The target is a MoaD/ThiS family protein from a Candidatus Lokiarchaeota archaeon.

Target sequence: MIMKVEILYFADFKDITGKDREFLELKENTVEGLTSEILSKYNPLKNLIWDEEIKKLKGNISIVINDKLITDKNKGETELIDGDKVAFLLPFAGG

Starting nanobody, numbered sequentially along the chain: QVQLVESGGGLVQAGGSLRLSCAASGFISGNNLTWWYRQAPGKEREWVAAINGSGSDTWYADSVKGRFTISRDNAKNTVYLQMNSLKPEDTAVYYCNVLDLLSKDRMGPYWGQGTQVTVSA

Co-folded model of the target and the binder:
Amino acid sequence: MIMKVEILYFADFKDITGKDREFLELKENTVEGLTSEILSKYNPLKNLIWDEEIKKLKGNISIVINDKLITDKNKGETELIDGDKVAFLLPFAGG
Amino acid sequence: QVQLVESGGGLVQAGGSLRLSCAASGFISGNNLTWWYRQAPGKEREWVAAINGSGSDTWYADSVKGRFTISRDNAKNTVYLQMNSLKPEDTAVYYCNVLDLLSKDRMGPYWGQGTQVTVSA
Repeated sequence: MIMKVEILYFADFKDITGKDREFLELKENTVEGLTSEILSKYNPLKNLIWDEEIKKLKGNISIVINDKLITDKNKGETELIDGDKVAFLLPFAGG
Repeated sequence: QVQLVESGGGLVQAGGSLRLSCAASGFISGNNLTWWYRQAPGKEREWVAAINGSGSDTWYADSVKGRFTISRDNAKNTVYLQMNSLKPEDTAVYYCNVLDLLSKDRMGPYWGQGTQVTVSA
């Protein structure tokens, strides 16, 4: 069965991708696999979510998978399953 | 459209307690994720605590573990943040957010206007 996840784009993500949401088929069924797919498709997202020094998601990025908040150090290794709905939550300045 | 109203902030001495409320107007699905974050002047926002729709899972930032407790009353569409043993570094505007990725119409993210918490030495 082909694995599909739904990524939802809020705030700056929506501005960069031009979309509210997108269904993606993943080669690797992890948050890091999802990250690789969206960064290859929308390179400017690197500035928001990617830490080039350690080659991982920035430590202050939180992930929502369905109704769960994922905040731990190994968030990139979190497994995704078919039908998961995922969003990246940004830390932001000022409000 | 859903509106969130934070309340319960105020001025309190260090070591004191406050209970913040995040009340939603309108219907919010039972699958929502609700969380608090805070922002002090000139600083970045930081998340504080989160709770899932049923209340079965809670999450806390290390800086507040053991002092803050998040809870919810779904009959009232309200999430609470009980803040004990307050410190001056807890001084900030506290905001709640609601997000539901599971409903067909996707709800949120919604956020309120915030409530000021000031902790004096």

The structures and binding effects described here are all computed predictions, and none has been measured.

What happens when the starting nanobody receives Leu33→Tyr + Pro109→Gly?

Result: The mutant is predicted to bind worse. Leu33 in CDR1 rests on target Val64 and Leu69, and Pro109 in CDR3 lies against target Phe10. The mutant has no reliable bound structure, so its contacts are unknown. Tyrosine may crowd the first patch, or glycine may leave the second uncovered. The starting design remains the template, meaning the best design so far, on which each new mutant is built.

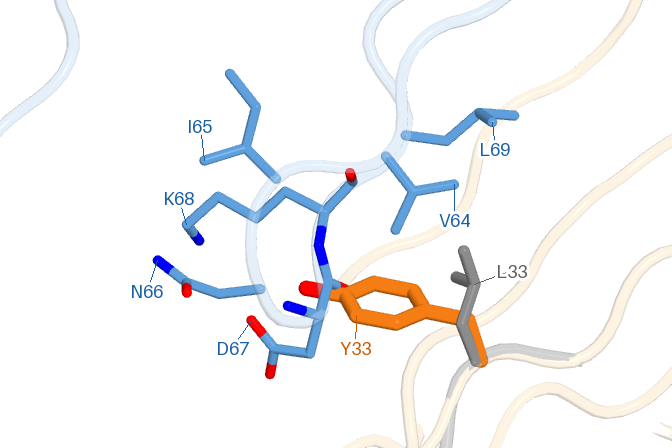
Leu33→Tyr overlaid on the template's pose, with the old side chain gray, the new one orange and target residues, including Val64 and Leu69, blue. In every panel, a dashed line is a polar contact in that particular model; a bond that most other predictions lack is treated as absent in the text.

What does Pro109→Met do on its own?

Result: Predicted binding is reduced, and the template keeps its proline. That compact ring meets target Phe10, whereas the mutant cannot be placed with confidence. Methionine is also nonpolar, so hydrophobicity alone seems insufficient here. Its long, flexible side chain may do less to hold the loop against the aromatic ring.

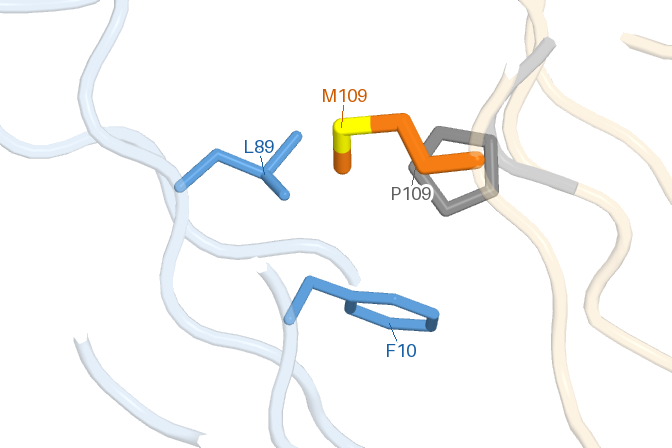
Pro109→Met beside target Phe10 and Leu89.

How does the nanobody fare with Asn97→Arg + Leu101→Ile, both in CDR3?

Result: Predicted binding is greatly improved, and this mutant becomes the template. Asn97 has no lasting contact, but the longer arginine lies along target Leu89 and hydrogen-bonds to the backbone of target Leu90. Ile101 occupies the same site as the leucine, among target Leu8, Phe10, Val64, Lys85, Val86 and Ala87, although the backbone hydrogen bond to Lys85 is lost.

Elsewhere, binder Trp35, Trp59 and Trp111 gain contact with target Val64, Thr71 and Pro91, respectively, while binder Leu33 leaves target Leu69 and binder Arg45 leaves target Phe92. Arginine's reach is a plausible source of the gain, but the two replacements are not tested separately.

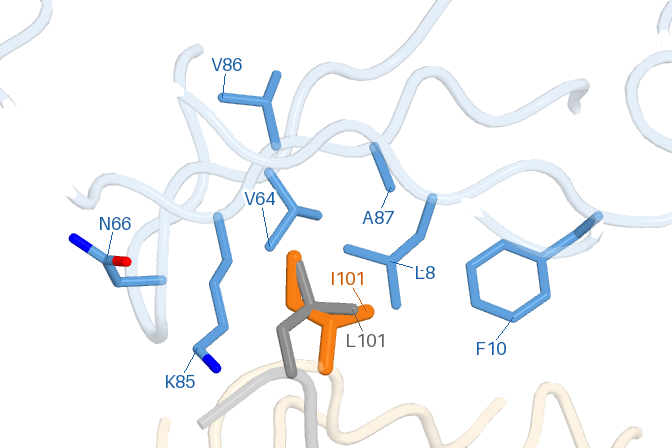
Leu101→Ile among target Leu8, Phe10, Val64, Lys85 and Ala87.

What follows from Arg97→Ser + Leu99→Arg?

Result: The pair is predicted to be very damaging and is dropped. In the template, Arg97 bonds to the backbone of target Leu90, and Leu99, also in CDR3, covers target Phe10 and Leu89. No dependable complex emerges for the mutant. Serine is probably too short to make that bond, and arginine at 99 would bring a charge onto a nonpolar surface.

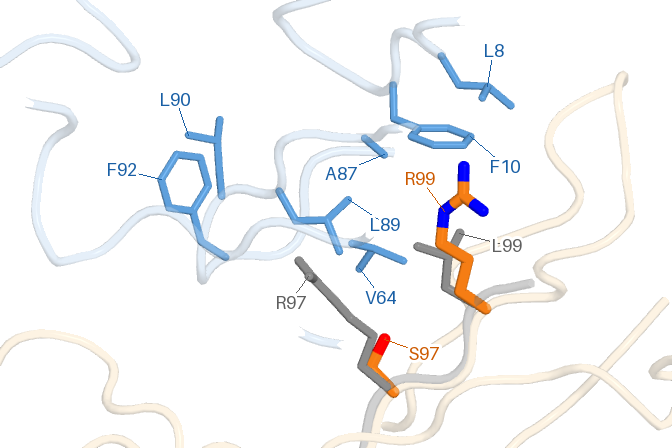
Arg97→Ser + Leu99→Arg overlaid on the template's pose, near target Phe10, Leu89 and Leu90.

What is the effect of Ile101→Ala + Gly108→Ala?

Result: By the model, this mutant is far less likely to bind, so the template stands. Ile101 fills the largely nonpolar site around target Leu8, Phe10 and Val64, while Gly108 in CDR3 only grazes Phe10. The mutant's placement is uncertain. Alanine could leave a gap at 101, restrict the loop's backbone at 108, or both.

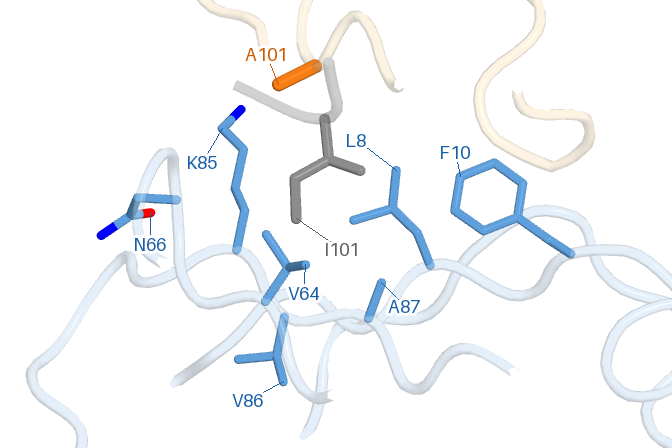
Ile101→Ala overlaid on the template's pose, among target Leu8, Phe10, Val64 and Lys85.

How does Asn52→Ala + Leu102→Pro compare with the template?

Result: It is predicted to bind much worse and is not kept. Asn52 in CDR2 lightly brushes target Asp67, and Leu102 in CDR3 leans on target Asn66 and Asp67. The new contacts cannot be determined. Proline removes a backbone hydrogen-bond donor and may bend CDR3 out of shape, though losing the polar Asn52 could also contribute.

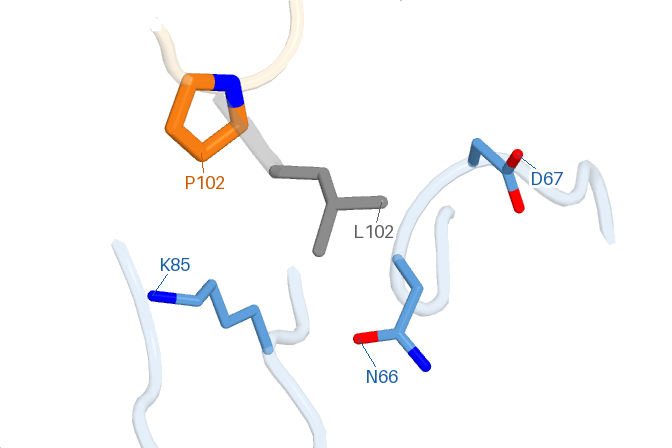
Leu102→Pro overlaid on the template's pose, beside target Asn66, Asp67 and Lys85.

What about Ala50→Pro + Leu102→Val?

Result: Predicted binding is sharply reduced, and neither replacement is retained. Ala50 in CDR2 sits at the edge of target Leu69, and a proline there may disturb the nanobody's own strand. Valine is shorter than leucine and may fall short of target Asn66 and Asp67. Without a trustworthy structure for the mutant, both ideas remain conjecture.

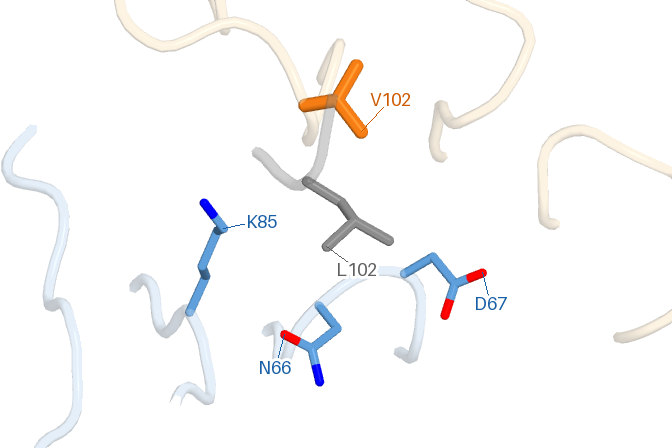
Leu102→Val overlaid on the template's pose, near target Asn66, Asp67 and Lys85.

What comes of Asn52→Asp + Ile101→Gly?

Result: The combination is predicted to be very harmful, leaving the template as it is. The model settles on no clear binding mode, but the old contacts suggest two problems. Aspartate at 52 would put a negative charge near target Asp67, and glycine at 101 removes the whole side chain that meets target Leu8, Phe10 and Val64.

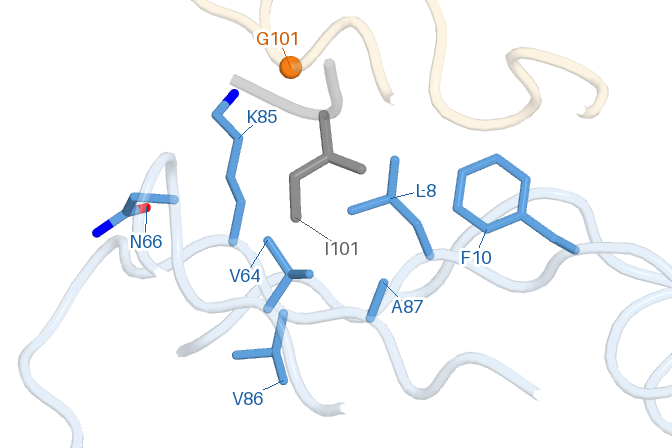
Ile101→Gly overlaid on the template's pose, among target Leu8, Phe10, Val64 and Ala87.

What does the single replacement Gly108→Asn do?

Result: The mutant is predicted to bind far worse and is set aside. Gly108 hardly meets target Phe10, and the mutant has no convincing placement, so contacts do not explain the size of the loss. Glycine may permit a turn, or a close fit within CDR3, that a side chain upsets.

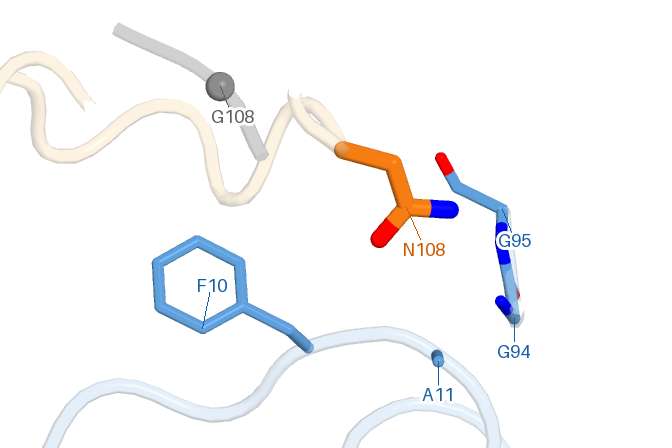
Gly108→Asn overlaid on the template's pose, near target Phe10, Ala11, Gly94 and Gly95.

And Gly108→Thr?

Result: This is also predicted to be highly damaging, and glycine stays. Whether the faint contact with target Phe10 survives is unknown, because the complex is poorly defined. Threonine branches close to the backbone and limits its angles. Together with the asparagine mutant, it suggests that position 108 depends on glycine's small size or backbone freedom.

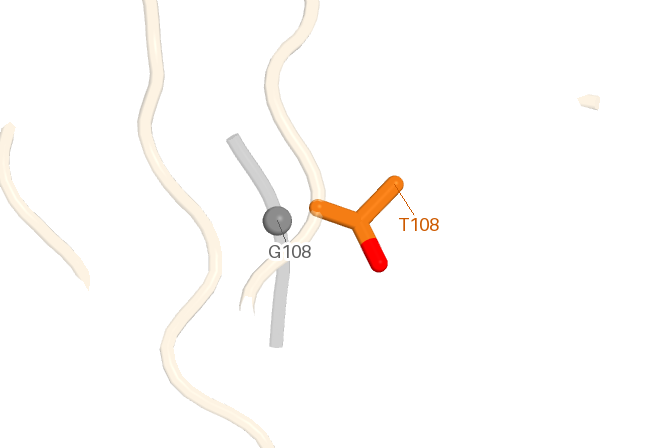
Gly108→Thr, with no target residue near enough to be drawn.

How does the template respond to Leu102→Asp?

Result: Predicted binding is greatly reduced, and the replacement is not adopted. Leu102 lies against target Asn66 and Asp67, and no reliable arrangement is found for the mutant. With the loop seated as it is in this template, the new carboxylate may come too close to the negative charge of target Asp67.

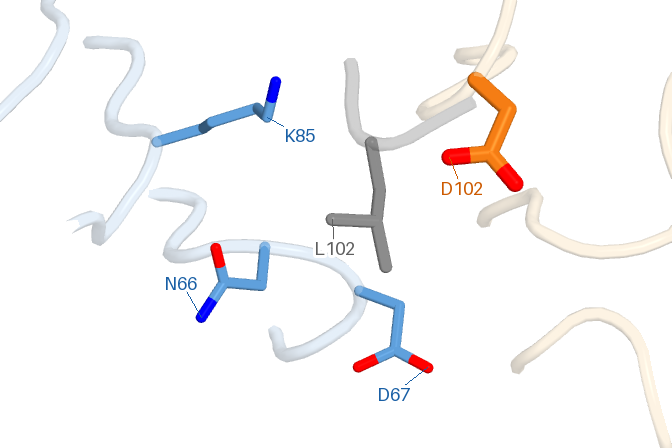
Leu102→Asp overlaid on the template's pose, beside target Asn66, Asp67 and Lys85.

What happens with Leu33→Ser in CDR1?

Result: The model makes this mutant much less likely to bind, so leucine is retained. In the current template, Leu33 touches target Val64, Asp67 and Lys68. The serine's contacts are uncertain, but a small polar group probably cannot replace leucine's nonpolar cover over Val64. The earlier tyrosine mutant also fits a preference for medium size, although it carries a second replacement.

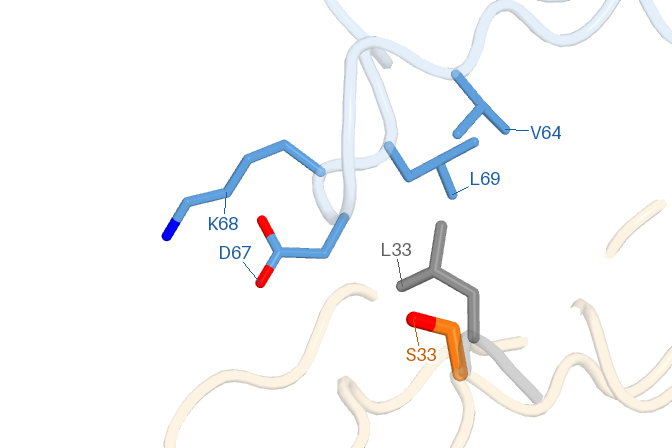
Leu33→Ser overlaid on the template's pose, near target Val64, Asp67, Lys68 and Leu69.

What is the effect of Arg97→Gln + Ile101→Met?

Result: The pair is predicted to be very harmful and is discarded. Gln97 makes no persistent contact, giving up both target Leu89 and the hydrogen bond to the Leu90 backbone. Met101 still meets target Val64, Lys85, Val86 and Ala87, but no longer Leu8 or Phe10.

The changes extend to CDR2, where binder Asp57 loses its salt bridge to target Lys68 and binder Trp59 its hydrogen bond to the backbone of target Leu69. Binder Trp35 also leaves target Val64. New contacts from binder Leu33, Arg45 and Leu99 to target Leu69, Phe92 and Val64, respectively, apparently do not compensate.

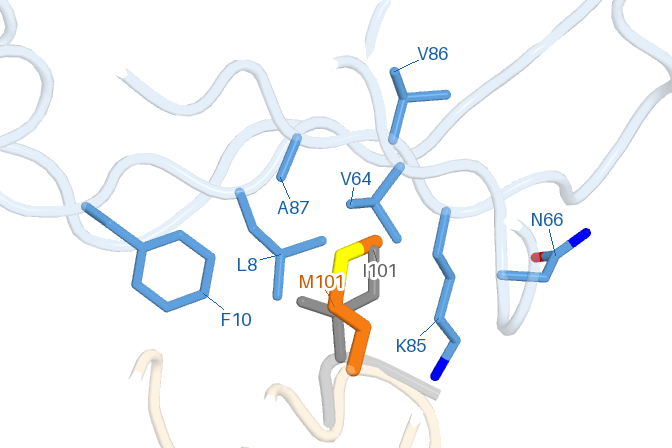
Ile101→Met with target Leu8, Phe10, Val64, Lys85 and Ala87.

How does Ile101→Leu + Leu102→His turn out?

Result: It is predicted to bind much worse, and the template is unchanged. Position 101 returns to its starting residue, which occupies the site around target Leu8 and Val64 in the original design. Histidine would set a rigid polar ring where Leu102 meets target Asn66 and Asp67. Either shape may fit this loop less well, but the mutant cannot be positioned reliably and the cause is unresolved.

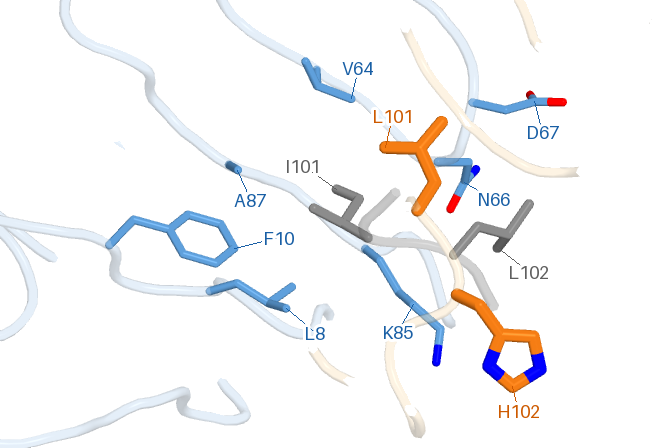
Ile101→Leu + Leu102→His overlaid on the template's pose, near target Leu8, Val64, Asn66 and Asp67.

What follows from Arg106→His + Pro109→Val in CDR3?

Result: The pair is predicted to be advantageous, and the mutant becomes the template. Arg106 touches target Leu8 but also sits near the positive charge of target Arg21. His106 has no consistent contact here and, being mostly neutral, may relieve that repulsion. Val109 preserves the contact with target Phe10 through another compact nonpolar side chain.

The rest of the loop adjusts. Binder Leu99 gains target Val64, and binder Met107 picks up target Leu8. Binder Ile101 forms a backbone hydrogen bond to target Lys85 while releasing target Val64, Val86 and Ala87. Neither replacement can be credited alone.

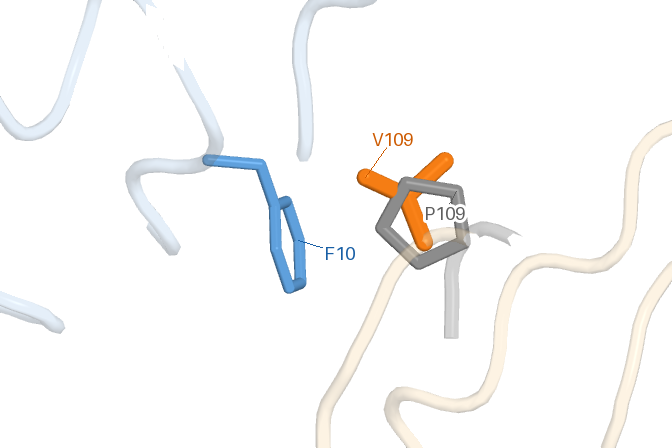
Pro109→Val beside target Phe10.

How does this template respond to Leu102→Asp?

Result: Predicted binding is improved, and the replacement is carried forward. Leu102 now touches only target Asn66, and aspartate exchanges that contact for a salt bridge with target Lys85. Binder Tyr37, in the framework, gains a hydrogen bond to target Ser62. Binder Ile101 moves onto target Asp67, losing target Leu8, Phe10 and its backbone bond to Lys85.

The same replacement is predicted to be very harmful in the previous template, which differs only at 106 and 109. Those changes may reseat the loop so that the carboxylate can reach the target's lysine and avoid its aspartate.

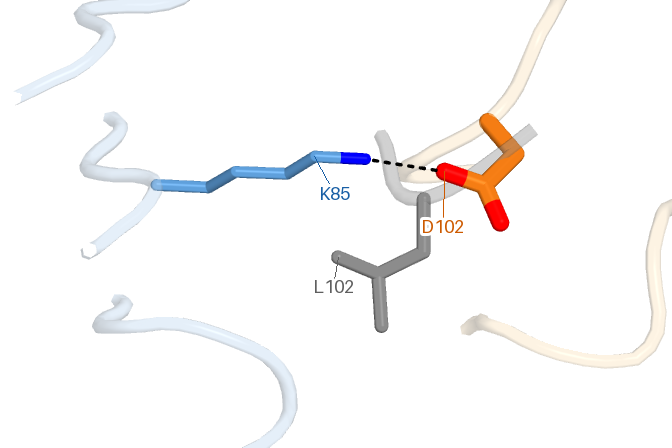
Leu102→Asp beside target Lys85, with the previous binder overlaid on the new pose.

What comes of Asp100→Glu + Met107→Tyr?

Result: Binding is far less likely, by the model, and the template stays. Both original CDR3 residues only skim target Phe10, and the mutant yields no dependable complex, so the contacts offer little explanation. A longer acid or a bulky ring may disturb the loop's internal fit.

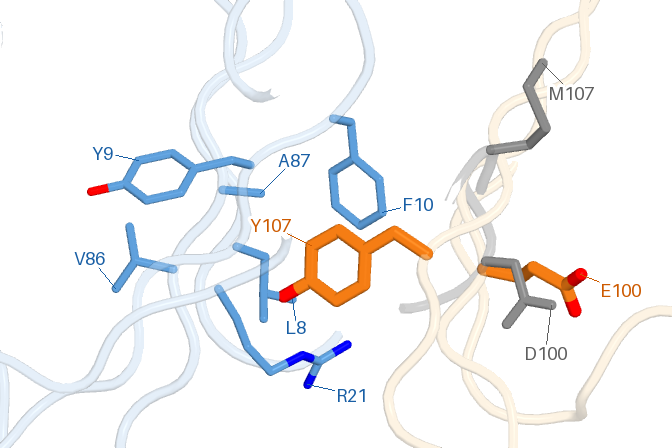
Asp100→Glu + Met107→Tyr overlaid on the template's pose, near target Leu8, Phe10 and Arg21.

What does Arg97→Asp + Leu99→Phe do?

Result: Predicted binding is greatly reduced, and the mutant is not kept. Arg97 lies along target Leu89 and now bonds to the backbones of target Leu90 and Gly95, while Leu99 sits among target Phe10, Val64 and Leu89. The mutant's contacts are uncertain. Aspartate lacks arginine's reach and hydrogen-bond donors, and phenylalanine may be too large for leucine's place.

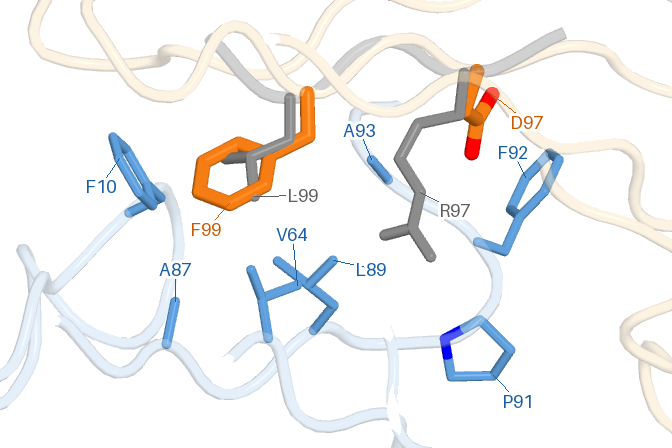
Arg97→Asp + Leu99→Phe near target Phe10, Val64, Leu89 and Pro91.

The best design overall carries Asn97→Arg + Leu101→Ile + Leu102→Asp + Arg106→His + Pro109→Val. It is predicted to bind far better than the starting nanobody, and its interface is modelled with confidence.

Final sequence: QVQLVESGGGLVQAGGSLRLSCAASGFISGNNLTWWYRQAPGKEREWVAAINGSGSDTWYADSVKGRFTISRDNAKNTVYLQMNSLKPEDTAVYYCRVLDIDSKDHMGVYWGQGTQVTVSA

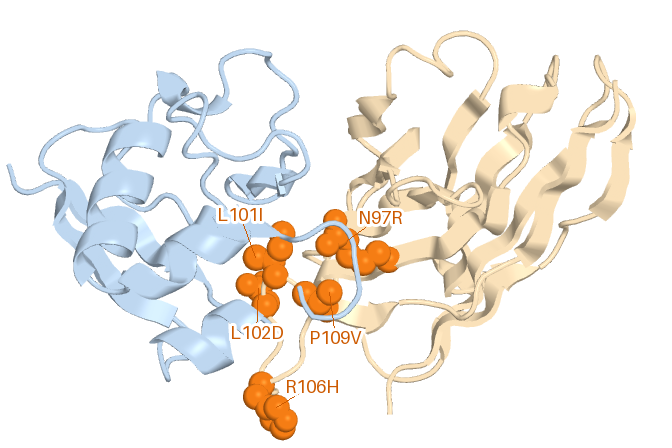
The whole final complex, with the target pale blue, the binder pale orange and the side chains that differ from the start as orange spheres.

What does this target want from a binder?

The predictions favor nonpolar cover over target Phe10, Val64, Leu69 and Leu89, supplied by binder Leu33, Trp35, Leu99 and Val109. Medium-sized aliphatic side chains appear to suit 33 and 99, and a compact one suits 109. Other aromatic residues, never varied here, extend the surface: binder Trp47 and Trp59 meet target Leu69 and Thr71, and binder Trp111 meets target Pro91 and Phe92.

Around that surface, the predictions favor well-placed polar partners. A long hydrogen-bond donor, binder Arg97, reaches the target backbone at Leu90 and Gly95, although it is only ever tested alongside another replacement. Acids at binder 57 and 102 pair with target Lys68 and Lys85, but the acid at 102 is favored only once His106 and Val109 are present. Binder Tyr37 and Asn52 add hydrogen bonds to target Ser62 and Asp67. Binder His106 ends up against target Lys14, and Ile101 against target Asp67, so the earlier nonpolar site of 101 is not a fixed requirement.

The clearest things to avoid, each predicted to be harmful alone, are serine at binder 33, asparagine or threonine in place of Gly108, and methionine at 109. Paired replacements argue less directly against shortening Arg97, putting charge or bulk at 99, shrinking 101, introducing proline at 50 or 102, and enlarging 100 or 107. The predictions appear to favor preserving the shape of CDR3, even at positions that scarcely touch the target.